Mutations in a minibinder against Gimesia cytochrome c

The target is cytochrome c from Gimesia, possibly a single domain of it: MAPVAAKNQKKIPAQEKVSQFMQAKLDSSKQVLEGMMTEDFQQIQKGAQKLIDMSNATQWQVVEGPVFAQQSAEFRSAAKELQDYAKKKNIDGVSLSYLHLTMTCIACHKQIKKTAVVMR

The starting binder is: MKYKTAATLYKAVKKVVDKFIKKTDDDSDFKKAAKDFLKSAKKFKKLVKKGESDKKLNKEIKKIVRNDEKILIYAMKSDLSDDADGYDFDFFFV

Modelled complex:
């Protein structure tokens, strides 16, 4: 009979919270990109602020300690850079900062994959 | 110019996407998403140059946004094969 000891199926609140958090980051990034294409600097600033707020959240403590803190700081820096250029209505700076943000997303997720510690 | 971003964004994103295509282990889904993104970005650039209506431009913008999302998801997933040992990636990705 199957052992019932590791009914690991239901670490749901933490896992679902992290998944929803990542979906929210992706949605905010899409909001920024759409604002860039329409040159809606208020939409860009709003999306960037959501990204900054999420980067300050402590949800990363659940996944991986100092490694994710460093990656979150790089993401936050890119999001602040993006917001600063949007405030100046500098669309070229916004475009380069969006690329920077995208690269920090990919770098962080690759690091998560390499250091994916099964939550215990 | 209202849509100056289109040319700058297309150039920057094309460079990144071309780099990812070269480094991807023949992942046809990633390559398709990347090609669709480049196609929609190139089309948007042409529509802007032609002075097309905002309605047409906004429609193409929505395609660009969706294709960007696909690229990001696939770029993250394409590294799973190097490392796929039973890790549960659902809580790290959407």

Every structure and binding effect described here is a computed prediction, not a measurement.

1. V16Y+V65I enlarges two valines, in the binder's first and third helices. The starting design, which is the first baseline, has no reliable placement on the target, so neither has known contacts. Predicted affinity is essentially unaltered. The mutant cannot be placed reliably either, and the baseline stays.

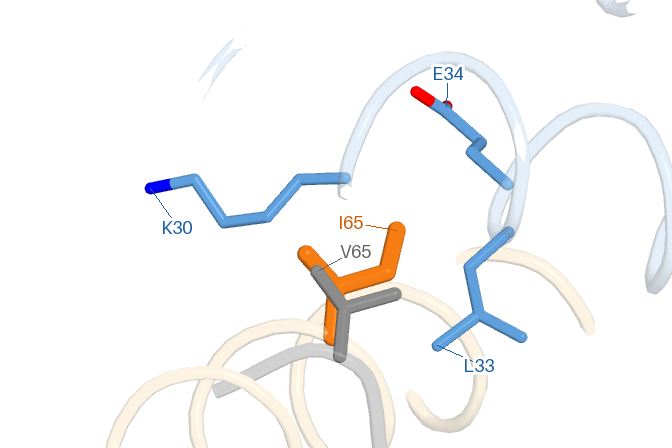
V65I near target Lys30, Leu33 and Glu34, with the old side chain gray, the new one orange and target residues blue. Dashes in these pictures mark polar contacts in a single prediction; the discussion ignores those that don't recur across predictions.

2. T8V+D83Q+F89D removes a hydroxyl from helix 1, neutralizes a loop charge and puts an acid in helix 4, all at positions without assignable contacts. Versus the baseline, this mutant is predicted to bind about equally well. Its pose remains uncertain, and it is set aside.

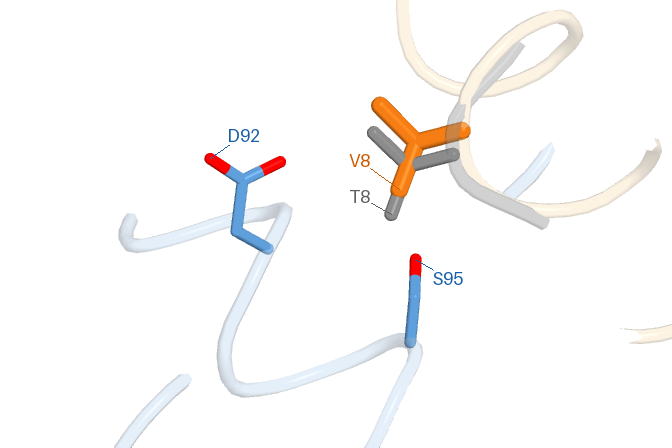
T8V with target Asp92 and Ser95.

3. S81D+F91Y adds a charge to a binder loop and a hydroxyl to helix 4, again where contacts are unknown. The prediction suggests little effect on affinity. No dependable pose emerges, so the starting design is retained.

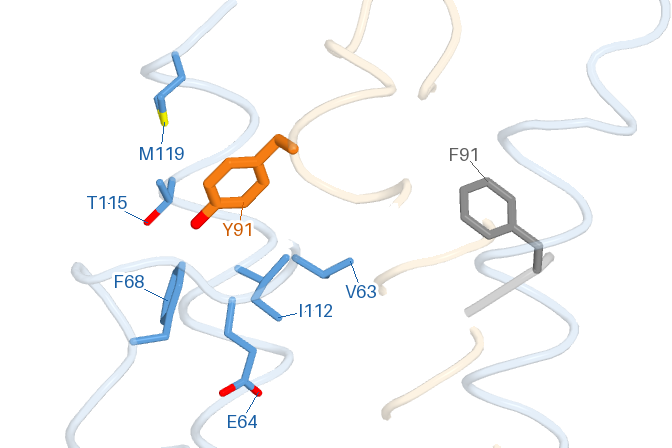
F91Y with target Val63, Glu64, Phe68 and Ile112, the old binder overlaid on the new pose.

4. T5V+A12F+D68H makes two helix 1 positions more hydrophobic and replaces an acid in helix 3; none has a defined partner yet. The modelled comparison comes out better, and this mutant becomes the baseline. A credible pose appears: Val5 packs against target Met36, Met37 and Ile91, and Phe12 against target Leu99 and Met103. His68 lies against target Leu33 and Tyr98, hydrogen bonding to the tyrosine. All three plausibly suit this largely nonpolar surface better than their small or polar predecessors, though their contributions cannot be separated.

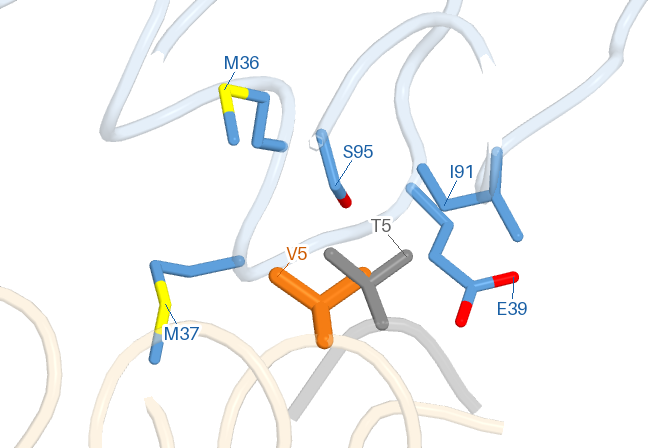
T5V with target Met36, Met37, Glu39, Ile91 and Ser95.

5. T8S+F89Y+F93Y trims binder Thr8, which grazes target Ser95, and adds hydroxyls to two helix 4 phenylalanines with no persistent target contact. Predicted affinity is compromised. The pose becomes unreliable, and the mutant is dropped. These added or altered polar groups may disturb packing, but the contacts do not identify a cause.

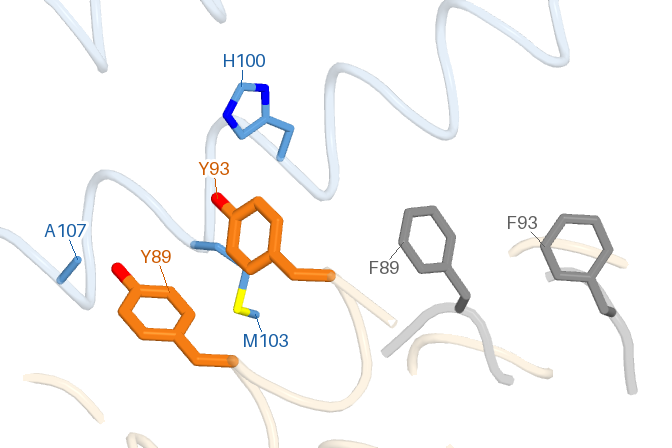
F89Y+F93Y with target His100, Met103 and Ala107, the mutant overlaid on the earlier pose.

6. I61F+A84L enlarges binder Ile61, which rests against target Met37, and loop residue Ala84, which brushes target Ile106. Versus the baseline, the mutant is expected to be the weaker binder. It loses its defined pose and is discarded. Either larger side chain could crowd the interface.

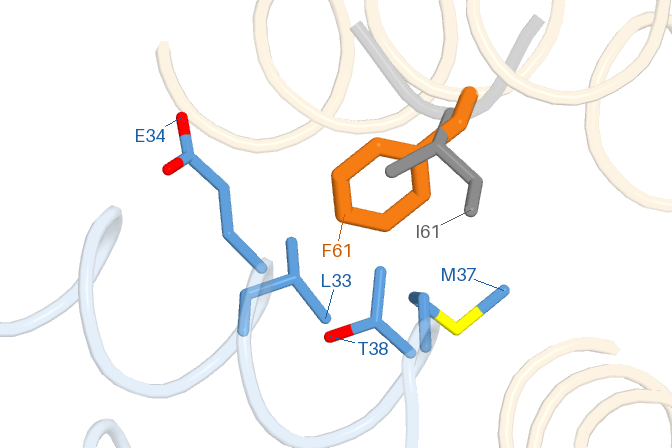
I61F with target Leu33, Glu34, Met37 and Thr38.

7. A41L+D79G changes binder Ala41, in helix 2 with no lasting target contact, and loop residue Asp79, which forms a salt bridge with target Lys113. The prediction flags a large affinity gain, and both mutations enter the baseline. Leu41 only skims target Met37, while Gly79 lightly meets target His109, Lys110, Ile112 and Lys113. The binder shifts, bringing its Leu9 against target Leu99 and its Ile61 against target Glu34. Better seating, perhaps through a more flexible loop or a fuller core, apparently outweighs the lost salt bridge.

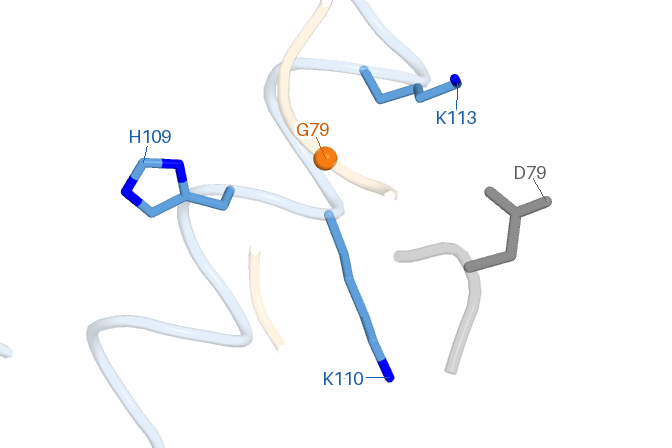
D79G with target His109, Lys110 and Lys113, the old binder overlaid on the new pose.

8. F44Y+I71V adds a hydroxyl to binder Phe44, which lies against target Met37 from helix 2, and shortens Ile71, a helix 3 residue with no regular target contact. Modelled binding is better than the baseline's, so both are carried forward. Tyr44 keeps the Met37 contact, and Val71 gains none. The pose adjusts and binder Glu69 acquires a hydrogen bond to target Gln23, suggesting an indirect benefit.

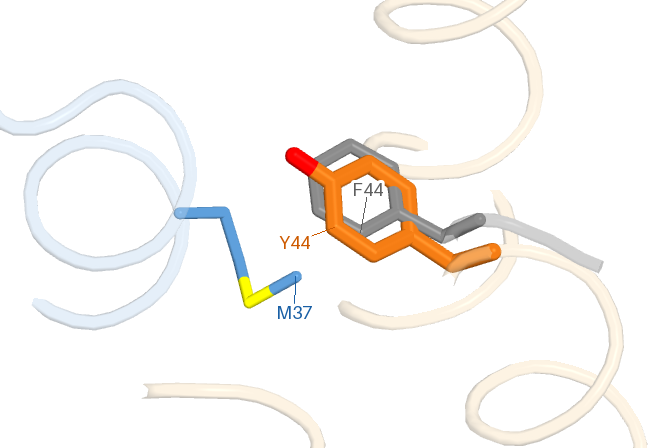
F44Y with target Met37.

9. K2H+K19A+F30Y alters the binder's N-terminal loop, helix 1 and helix 2, at positions that make no consistent target contact. Predicted affinity is severely compromised, and the baseline stands. His2 reaches target Glu39, while the other two still lack partners. The pose moves and binder Ile61 leaves target Glu34. Lost positive charge or altered internal packing could matter, but the contacts hardly explain so large a drop.

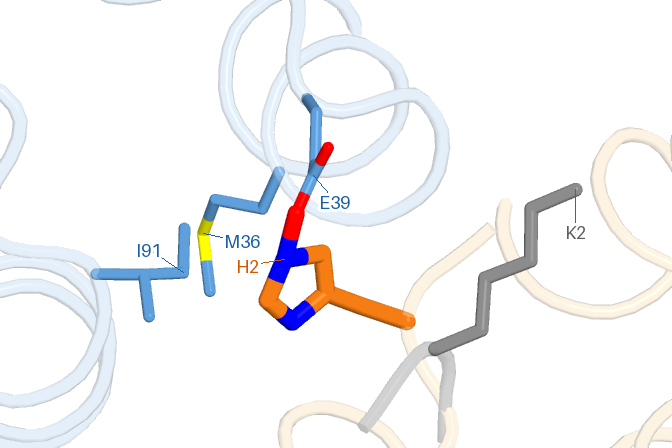
K2H with target Met36, Glu39 and Ile91.

10. K2H+T8S+V65I changes the unengaged binder Lys2, along with Thr8, now seated against target Ser95, and Val65, which contacts target Lys30, Leu33 and Glu34. This mutant is predicted to be a much weaker binder and is not kept. His2 meets target Met37, Thr38 and Glu39, hydrogen bonding to the Met37 backbone, and Ile65 keeps the valine's partners. However, Ser8 disengages, and the shifted binder loses its Leu9 contact with target Leu99 and its Ile61 contact with target Glu34. The new terminal contacts seem a poor exchange for packing along helix 1.

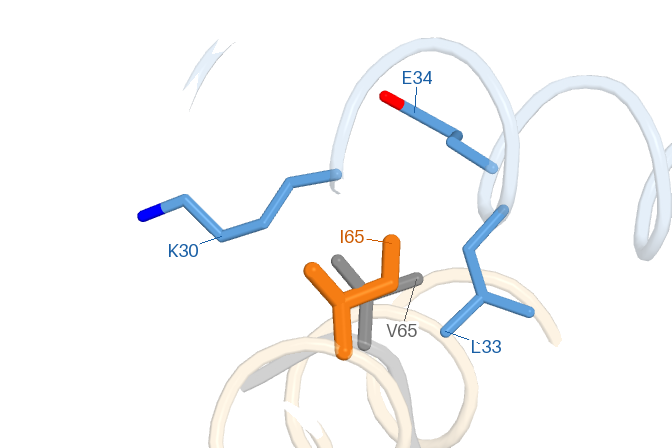
V65I with target Lys30, Leu33 and Glu34.

11. T8S+F89Y removes a methyl from binder Thr8, next to target Ser95, and adds a hydroxyl to Phe89, which now grazes target Met103. The prediction points to a large affinity loss. No trustworthy pose remains, and the baseline is kept. The methyl may help seat helix 1, or the hydroxyl may fit poorly in nonpolar surroundings.

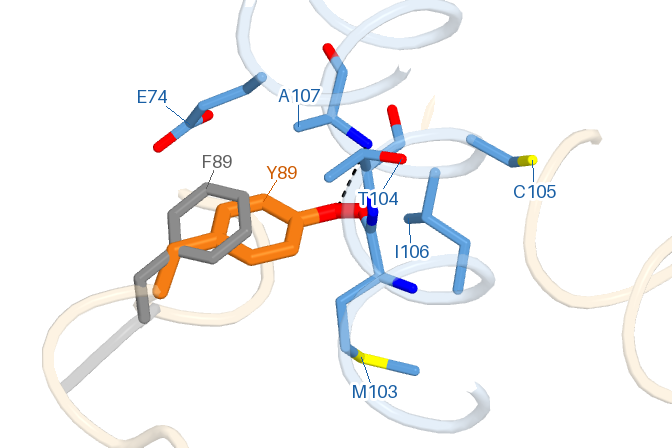
F89Y with target Met103, Thr104, Ile106 and Ala107.

12. K2H+F89Y pairs mutations at binder Lys2, which has no stable partner, and Phe89, at the edge of target Met103. Computed binding is worse than the baseline's, and the pair is dropped. His2 brushes target Met37 and Glu39, and Tyr89 brushes target Lys110. As the pose moves, binder Leu80 gains target His109, but Ile61 loses target Glu34 and Leu72 loses target Leu26. Giving up that last hydrophobic contact is a plausible cost.

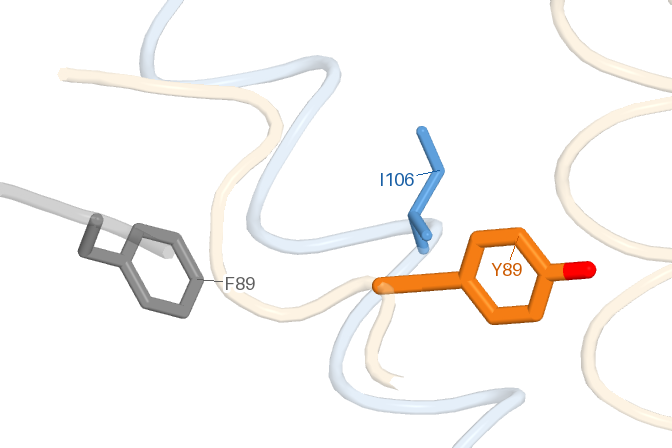
F89Y with target Ile106, the old binder overlaid on the new pose.

13. V65I+F92V enlarges binder Val65, against target Lys30, Leu33 and Glu34, and shrinks Phe92, against target Met103. Predicted affinity is about unaltered, so the baseline stays. Ile65 retains all three partners, Val92 falls out of contact, and binder Ile61 again leaves target Glu34. Unless the effects cancel, neither lost contact is essential, and V65I is unlikely to explain mutant 10.

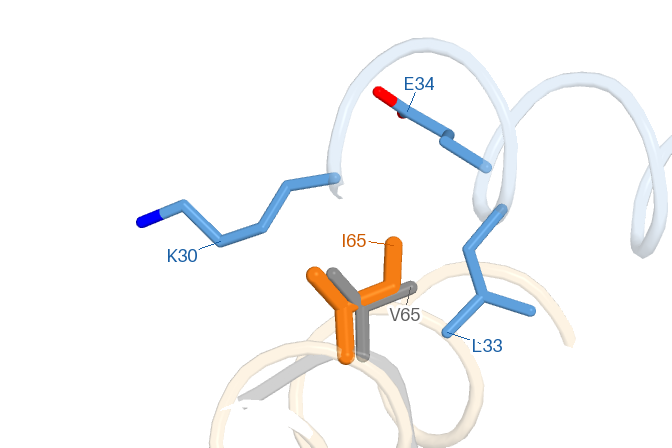
V65I with target Lys30, Leu33 and Glu34.

14. K4R+L72F changes binder Lys4, which packs against and forms a salt bridge with target Asp92, and Leu72, which sits against target Leu26 and Thr102. Versus the baseline, the model makes this the weaker binder, and it is set aside. Arg4 preserves the salt bridge, and Phe72 adds target Cys105 to the leucine's partners. But the pose shifts and binder Met76 loses target Ile106, so the bulkier ring may displace neighbouring packing.

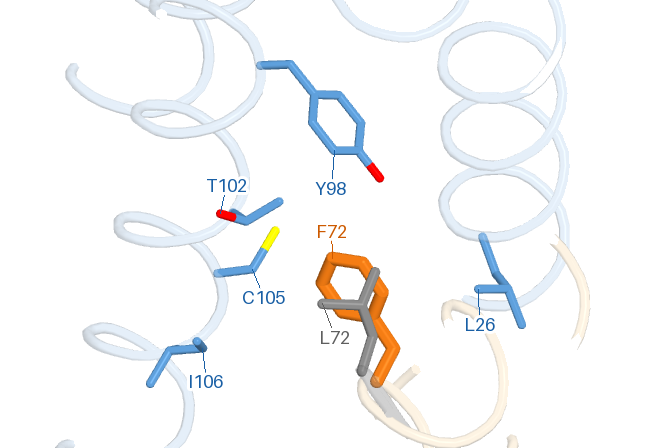
L72F with target Leu26, Tyr98, Thr102, Cys105 and Ile106.

15. K62R+F89I replaces binder Lys62, salt-bridged to target Glu34, and Phe89, in light contact with target Met103. The prediction indicates little net effect on affinity, and neither is adopted. Arg62 makes no lasting contact, Ile89 settles against target Ile112, and the repositioned binder loses Lys4's packing against target Asp92. The new hydrophobic contact may offset these losses.

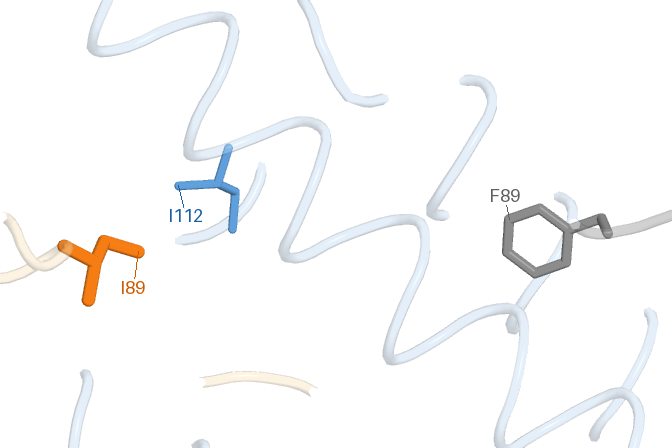
F89I with target Ile112, the old binder overlaid on the new pose.

16. L72H+F89M puts a polar ring in place of binder Leu72, against target Leu26 and Thr102, and a flexible chain in place of Phe89, beside target Met103. Modelled binding is far worse, leaving the baseline in place. The pose is no longer dependable. Histidine in a nonpolar site is the likelier cause, since position 89 tolerates isoleucine, but F89M cannot be excluded.

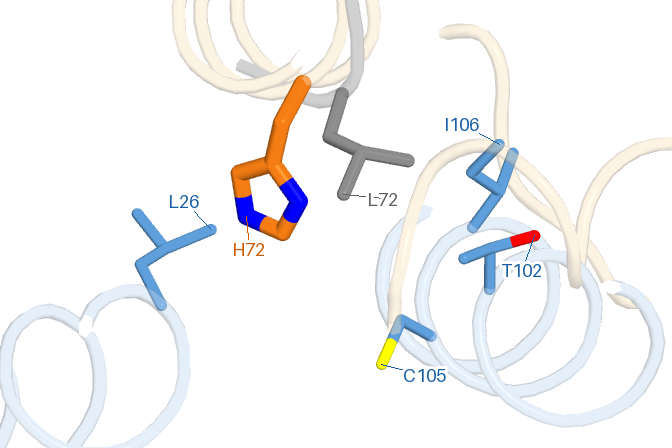
L72H with target Leu26, Thr102, Cys105 and Ile106, the mutant overlaid on the earlier pose.

17. I64L+M76N+D85E changes binder Ile64, which skims target Leu33 and Met37; Met76, which lies across target Cys105, Ile106 and His109; and loop residue Asp85, which brushes target Lys110. Predicted affinity is heavily compromised, and the mutant is discarded. Leu64 packs against Met37, Glu85 disengages, and Asn76 keeps only His109. Binder Glu69 also loses its hydrogen bond to target Gln23. The short, polar asparagine probably fails to cover the hydrophobic patch that methionine spans.

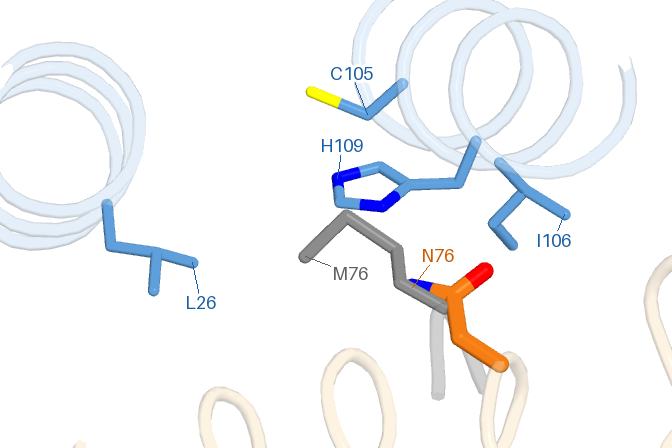
M76N with target Leu26, Cys105, Ile106 and His109.

The best design is mutant 8, which carries T5V+A12F+A41L+F44Y+D68H+I71V+D79G. It has a confidently modelled interface and is predicted to bind far better than the start: MKYKVAATLYKFVKKVVDKFIKKTDDDSDFKKAAKDFLKSLKKYKKLVKKGESDKKLNKEIKKIVRNHEKVLIYAMKSGLSDDADGYDFDFFFV

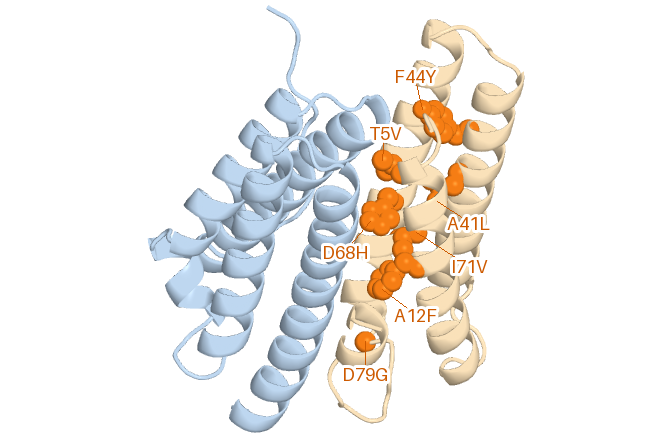
The final complex, with the target pale blue, the binder pale orange and side chains that differ from the start as orange spheres.

The predictions favor a binder that covers the target's nonpolar helical surface, chiefly with helices 1 and 3. On helix 1, they favor hydrophobic Val5 against target Met36, Met37 and Ile91, Thr8 against target Ser95, and Leu9 and aromatic Phe12 over the target's Leu99/Met103 patch. Binder Tyr44 and Ile61 help cover target Met37. Helix 3 offers a small branched side chain at 65, His68 for packing and hydrogen bonding with target Tyr98, and aliphatic Leu72, Ile73, Ala75 and Met76 along target Leu26, Thr102, Cys105 and Ile106.

Around this core, binder Lys4 pairs with target Asp92, Lys62 with target Glu34, and Glu69 with target Lys30 and Gln23, although the like-charged target Asp27 is close by. Salt bridges appear more negotiable than hydrophobic packing, and the favored design has glycine at 79 in place of one.

The predictions argue against polar residues at binder positions 72 and 76 and phenylalanine at 61 or 72. Every mutant containing K2H, T8S or F89Y is also predicted to bind less well. No mutation is tested alone, so these cautions remain inferences from combinations.